Nanobody mutations against a Blastocystis hominis SKP1 component

The target is the SKP1 component POZ domain-containing protein from Blastocystis hominis.

Target sequence: MQPQEGVETIKIISSDNKEFVVEKKIAFMSELIKHLYDVSPETSREIVVPDVSGDILGRVILFCSHHCDNPMPEIEKPLKSNKMEENVDKWDADFIDLEDSVLYQIVTASNYLMIQSLLDLAYP

Starting nanobody, numbered sequentially along the chain: DVQLVESGGGLVQPGGSLRLSCAASESISRNLIMAWYRQGPGEQRELVAVIRSPDFTQYADSVKGRFTISRDNAKNMVYLLMSNLRPEDTAVYYCNRLKRGPWGQGTQVTVSS

Modelled complex:
Amino acid sequence: MQPQEGVETIKIISSDNKEFVVEKKIAFMSELIKHLYDVSPETSREIVVPDVSGDILGRVILFCSHHCDNPMPEIEKPLKSNKMEENVDKWDADFIDLEDSVLYQIVTASNYLMIQSLLDLAYP
Amino acid sequence: DVQLVESGGGLVQPGGSLRLSCAASESISRNLIMAWYRQGPGEQRELVAVIRSPDFTQYADSVKGRFTISRDNAKNMVYLLMSNLRPEDTAVYYCNRLKRGPWGQGTQVTVSS
């Protein structure tokens, strides 16, 4: 995922110092980033996300990129099936088909970044 | 739900200082993102300061350099130190989580001679 020239971007930095230059519309899937930007755009050009590794942050950004122009449908609760592909689109089901330790880290990251759709997907 | 009680407001002269406190009814973890808002007469509530884990802070341009947000997780307290106060800082000040829960009553700050 590479940002286009002339498009406003935000640099998001993981706890292990991996840098992700992300288009503003993608970054704004995070309510945290959106609020920080609204309060001070200059200091929000670079945002450090503590306790989130580059691997997890990259996965979160992938989710945001996928859904920024195509919002994830609301997930009906209680779930109709214990097979996630029967409750959500295949892309979303594949996205969270992960080991529990990775999934926990995505839950933690989505809660910190205030990405409600990802939190709903990862913690049904 | 975490209940939040603001205190420390009052009447001060221009150029003065005040320290606002926000007491939480439940433990505040290091990962909780806390904020101070204010609402002046006839104005909408605006975000003025944010503190997020571990101790990253950000401020509205109108208060940058004059206000300092801090927290003490052991005491479940969030603070706003306001220095060099101006009449336009007159407002009811509220603390809340950035994710927003119910608003408290707030604490009135009045800057007037």

Every structure described here, and every gain, loss or tie in binding, is a computational estimate rather than a measurement.

Mutant 1. The starting design is the first baseline, and the mutation is Q58→N in CDR2, where the glutamine packs against target L36 and hydrogen-bonds to target S44. With this change, the predicted interaction is essentially undisturbed, and the baseline stays. The shorter amide still touches L36 but no longer bonds to S44. Binder S53 also loses its backbone bond to target Y112, and binder P54 its contact with target P50, so these contacts seem individually dispensable.

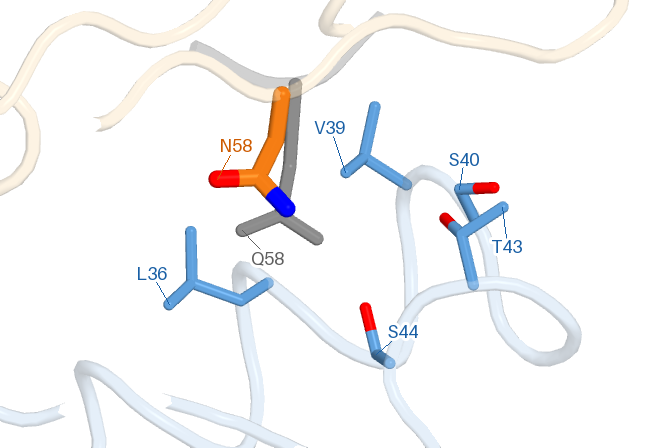
Q58→N near target L36, T43 and S44, with the old side chain gray, the new one orange and target residues blue. Only one of the repeated predictions is pictured each time, with dashes for its possible hydrogen bonds; the text follows the consensus of the predictions, so the two can differ.

Mutant 2. V50→N replaces a CDR2 valine that rests against L36 on a target helix. Benchmarked against the baseline, the mutant ranks far lower for predicted binding. No reliable bound arrangement emerges. Asparagine is close to valine in size, but its amide needs hydrogen-bond partners that a leucine side chain cannot supply.

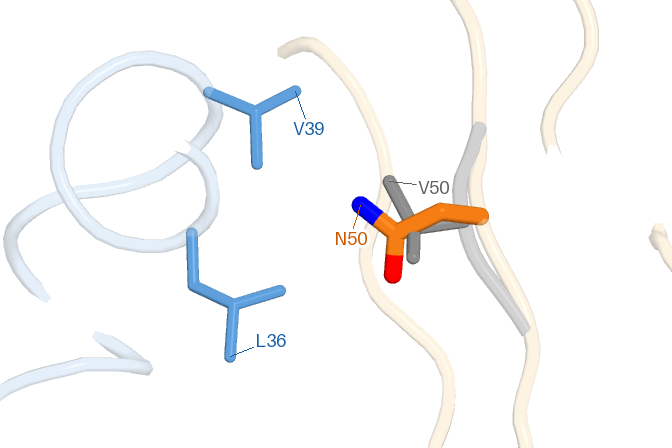
V50→N overlaid on the baseline pose, with target L36 and V39.

Mutant 3. L98→A shortens a CDR3 leucine that lies against target H35 and M114. The resulting binder is a much weaker predicted hit than the baseline and cannot be placed on the target with confidence. A lone methyl group probably leaves most of the surface between those residues uncovered.

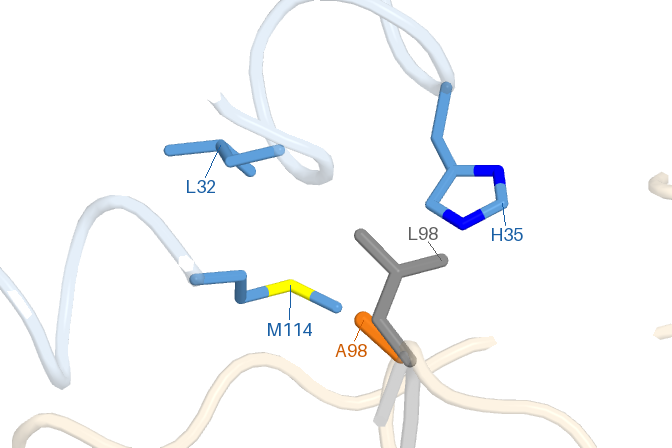
L98→A overlaid on the baseline pose, with target L32, H35 and M114.

Mutant 4. Y59→W enlarges a CDR2 tyrosine that only grazes target V39 and S40. The mutation leaves the nanobody a far weaker binder in the prediction, with no dependable pose. So slight a contact does not explain the loss, though the bulkier indole might crowd the edge of the interface or disturb the nanobody itself.

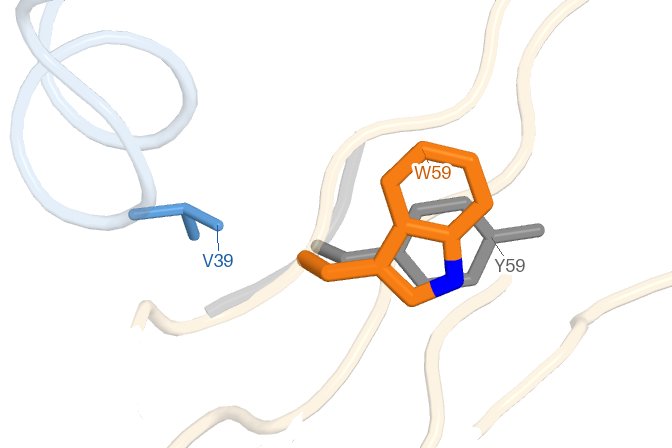
Y59→W beside target V39.

Mutant 5. Y59→F removes the hydroxyl from the same tyrosine next to target V39 and S40. This mutation hardly moves predicted binding, and the baseline is unchanged. Phenylalanine brushes the same residues, while neighboring binder Q58 loses its bond to target S44. The tyrosine hydroxyl appears unnecessary, and the S44 bond again looks optional.

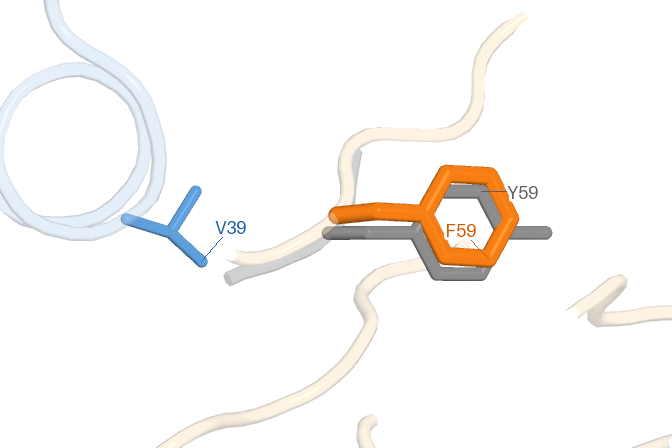
Y59→F beside target V39.

Mutant 6. N31→I in CDR1 is paired with R52→I in CDR2. N31 has no lasting target contact, whereas R52 packs against target L32 and L36 and hydrogen-bonds to target Y112 and the backbone of V48. With both mutations, the predicted interaction is badly undermined, and no credible complex forms. Isoleucine has neither arginine's reach nor its hydrogen-bond donors, making position 52 the likelier cause, although the pair is not separated.

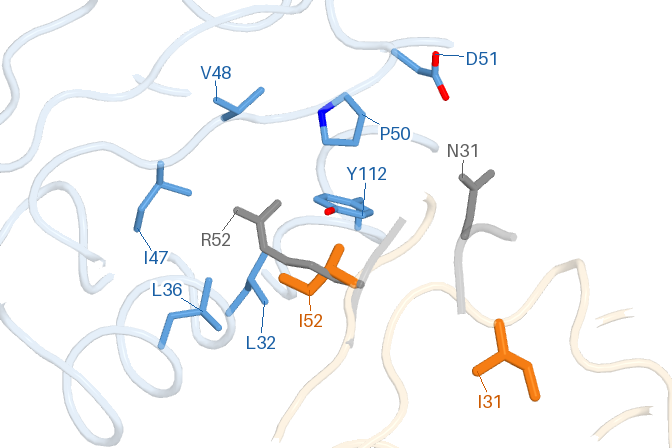
R52→I and N31→I overlaid on the baseline pose, with target L32, L36, V48 and Y112.

Mutant 7. R52→K and Y59→D alter both the arginine that links target V48 and Y112 and the tyrosine that skims target V39 and S40. Against the baseline, this mutant ranks much lower for computed binding, and its placement is uncertain. Lysine keeps the charge but lacks the broad guanidinium group that can bond in several directions. Aspartate removes an aromatic ring and adds a negative charge, so either mutation could be responsible.

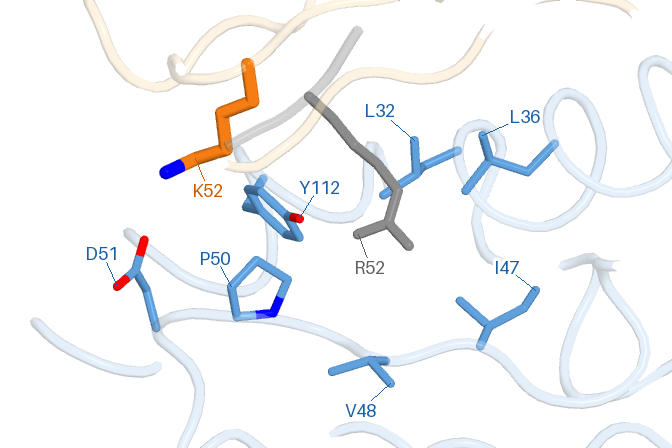
R52→K among target L32, L36, V48 and Y112.

Mutant 8. I33→V trims a methyl group from a CDR1 residue that packs against target L32. This binder is a stronger predicted hit and becomes the baseline. Valine keeps the L32 contact, while binder L98 now also reaches target L32 and binder K99 lies against target H35. The smaller side chain may let CDR3 settle closer to that helix.

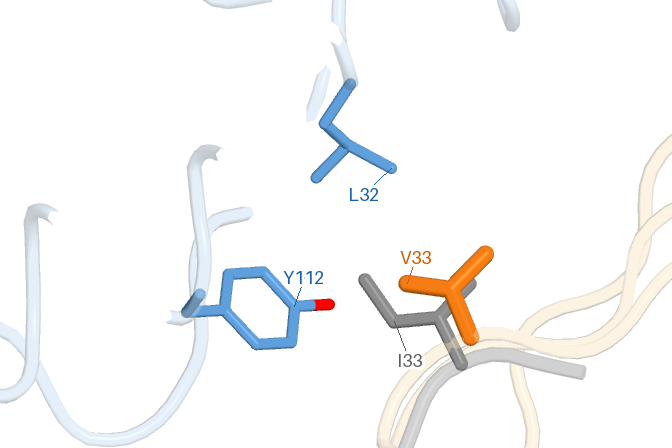
I33→V with target L32 and Y112.

Mutant 9. On the V33 baseline, V50→L lengthens the valine that touches target L36. It leaves the nanobody a much weaker predicted binder, without a trustworthy pose. Leucine is hydrophobic, so greasiness alone is evidently insufficient. Like asparagine, it branches one carbon farther out than valine, which suggests that this site prefers branching at the beta carbon.

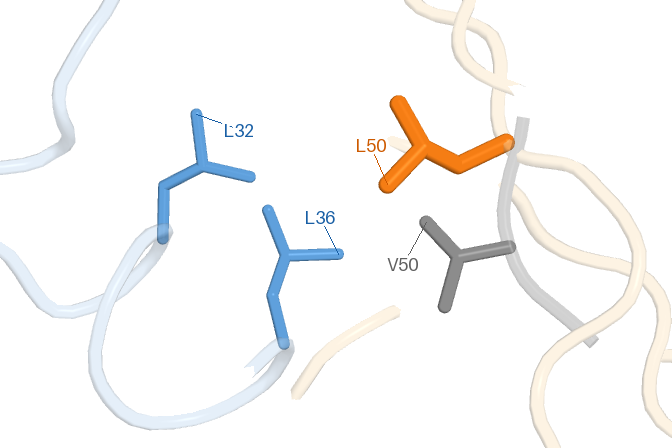
V50→L with target L32 and L36.

Mutant 10. Y59→W returns, now alongside V33, at the tyrosine on the fringe of target V39 and S40. The mutation severely impairs predicted binding, and again no pose is convincing. The contacts still offer little explanation, but tryptophan fares poorly on both backgrounds.

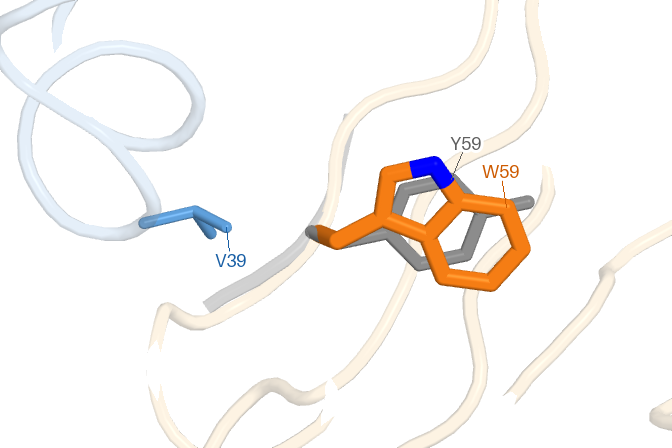
Y59→W in the V33 design, beside target V39.

Mutant 11. S53→G removes the side chain of a CDR2 serine whose backbone hydrogen-bonds to target Y112. Due to this mutation, the modelled interaction is strongly undermined, with no well-defined complex. Glycine could make the same backbone bond, and mutant 1 loses that bond without penalty. A more plausible cause is that glycine's flexibility loosens the loop right beside binder R52.

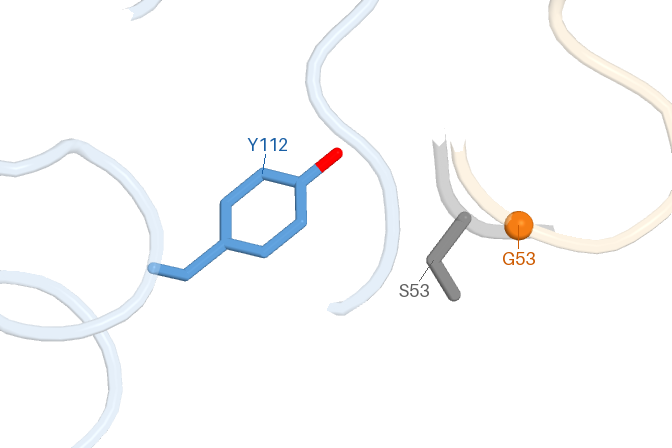
S53→G next to target Y112.

Mutant 12. K99→D reverses the charge of a CDR3 residue that packs against target H35 in the baseline. Compared with that design, the mutant ranks higher for predicted binding, and D99 is carried forward with V33. Aspartate makes no persistent contact with the target, so the contacts do not account for the gain. It might influence the loop's shape or the charge balance between binder R97 and R100.

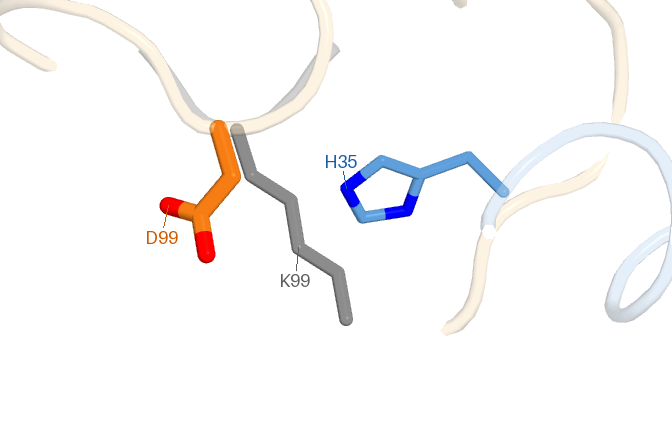
K99→D near target H35.

Mutant 13. L98→A is made again, with the leucine now touching target L32 as well as H35 and M114. The binder is a far weaker computed hit than the baseline and finds no reliable docking position. As in mutant 3, alanine is probably too small to fill this largely hydrophobic patch.

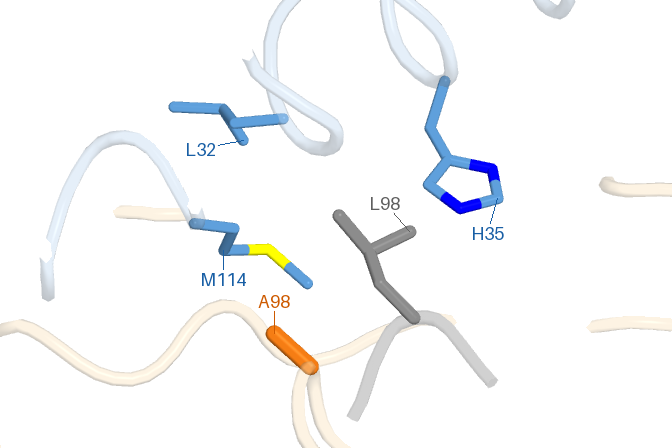
L98→A overlaid on the V33 and D99 baseline pose, with target L32, H35 and M114.

Mutant 14. R97→T and L98→D change adjacent CDR3 residues, an arginine that just brushes target M114 and the leucine covering target L32, H35 and M114. Together they leave a much weaker predicted binder whose pose is unresolved. Burying a carboxylate against leucine and methionine would be costly, consistent with the alanine results, but a contribution from R97→T cannot be excluded.

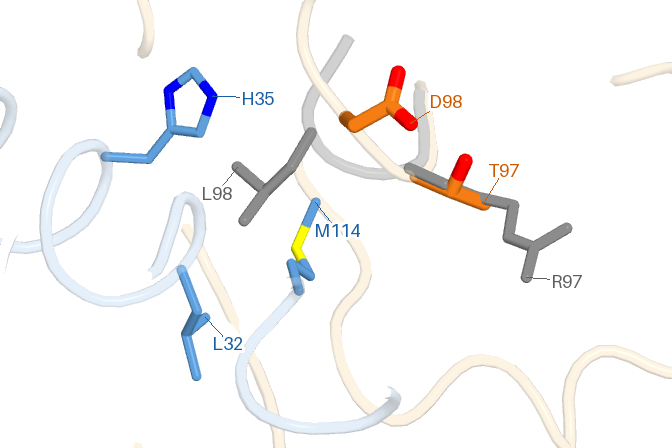
L98→D and R97→T overlaid on the baseline pose, with target L32, H35 and M114.

Mutant 15. V50→I and S53→F enlarge two CDR2 residues, the valine on target L36 and the serine whose backbone bonds to target Y112. The pair improves predicted binding, and both mutations join the baseline. I50 spreads across target H35, L36 and V39, while F53 keeps the backbone bond and adds packing against target P50. Binder L32 gives up a contact with target Y112. Isoleucine extends valine while retaining its beta branch, and aromatic rings pack well on proline, so both may help, though neither is tested alone.

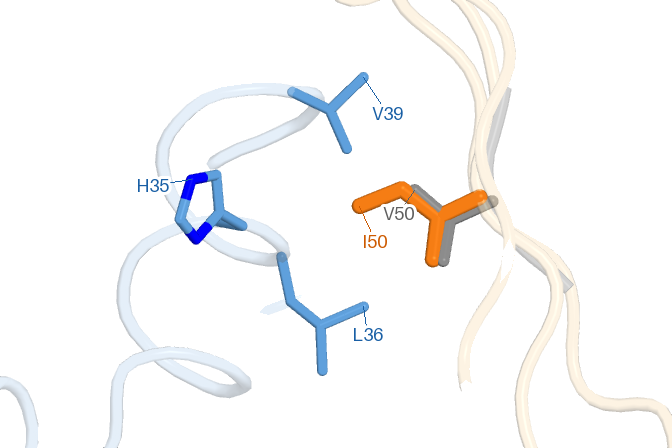
V50→I with target H35, L36 and V39.

Mutant 16. R100→L replaces a CDR3 arginine that lies against target M114. With this mutation, the predicted interaction is sharply weakened, and no confident placement remains. Leucine should suit methionine, so that contact alone does not explain the result. Arginine's length or charge may matter at a site with target E31 and Q116 nearby, although it shows no steady bond to either.

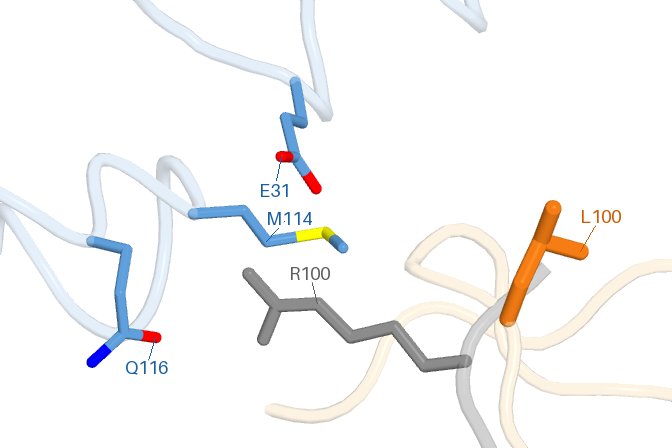
R100→L overlaid on the baseline pose, with target E31, M114 and Q116.

Mutant 17. F56→Y adds a hydroxyl to the CDR2 ring that packs against V48 on a target strand. Benchmarked against the baseline, the mutant ranks about equally for predicted binding, so F56 stays. Tyrosine retains the V48 contact and also touches target P50. The shared ring probably does the useful work.

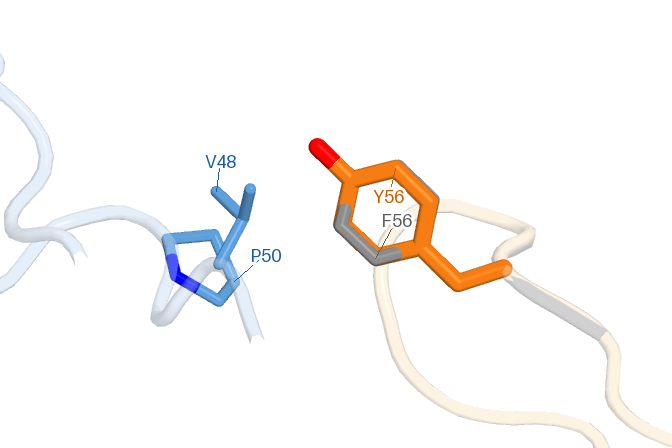
F56→Y with target V48 and P50.

Mutant 18. F56→D and Y59→R replace the aromatic residue on target V48 and the one at the edge of target V39 and S40. This binder is a much weaker predicted hit than the baseline. D56 holds no steady target contact, R59 still only grazes V39 and S40, and binder Q58 loses its bonds to target S44 and the backbone of L36. Losing the ring on V48 is a plausible cause, but the arginine may share responsibility.

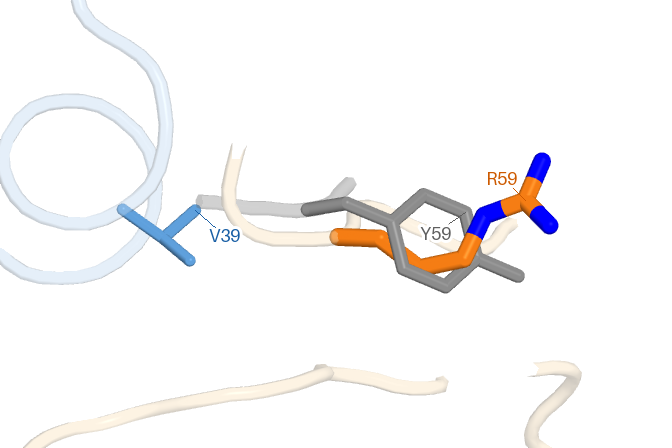
Y59→R beside target V39.

The best design overall is mutant 15, which carries I33→V, V50→I, S53→F and K99→D. It ranks far above the starting nanobody for predicted binding, and its interface is modelled with confidence.

Final sequence: DVQLVESGGGLVQPGGSLRLSCAASESISRNLVMAWYRQGPGEQRELVAIIRFPDFTQYADSVKGRFTISRDNAKNMVYLLMSNLRPEDTAVYYCNRLDRGPWGQGTQVTVSS

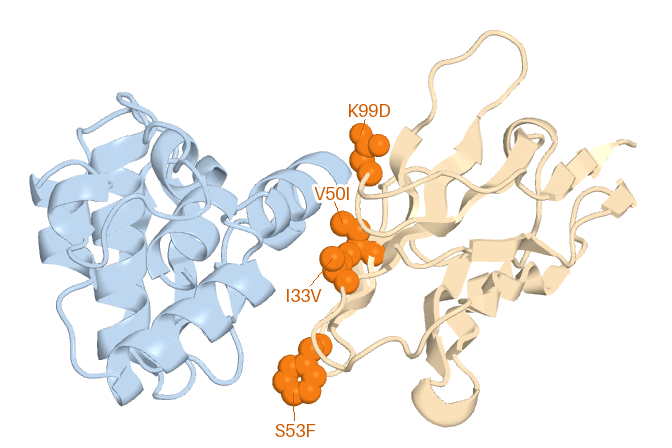
The final complex, with the target pale blue, the binder pale orange and side chains that differ from the start as orange spheres.

The predictions favor closely fitted hydrophobic side chains over target L32, H35, L36, V39 and M114. On the binder, that means valine at 33, a beta-branched residue at 50 and leucine at 98, with framework L47 also covering target H35 and V39. The best design combines isoleucine at 50 with phenylalanine at 53, which joins binder P54 against target P50. Either phenylalanine or tyrosine at 56 suits target V48.

Among polar binder residues, the predictions favor keeping R52, which bonds to target V48 and Y112, although it is only ever changed alongside another mutation. They also favor arginine at 100 and aspartate over lysine at 99. Binder Q58 and K64 bond to the target's S40 to S44 stretch; position 58 tolerates asparagine, and 64 is untested.

The substitutions to avoid on this computed evidence are asparagine or leucine at 50, glycine at 53, tryptophan at 59, alanine at 98 and leucine at 100. Charged replacements at 56, 59 and 98 are also suspect, though they appear only in double mutants.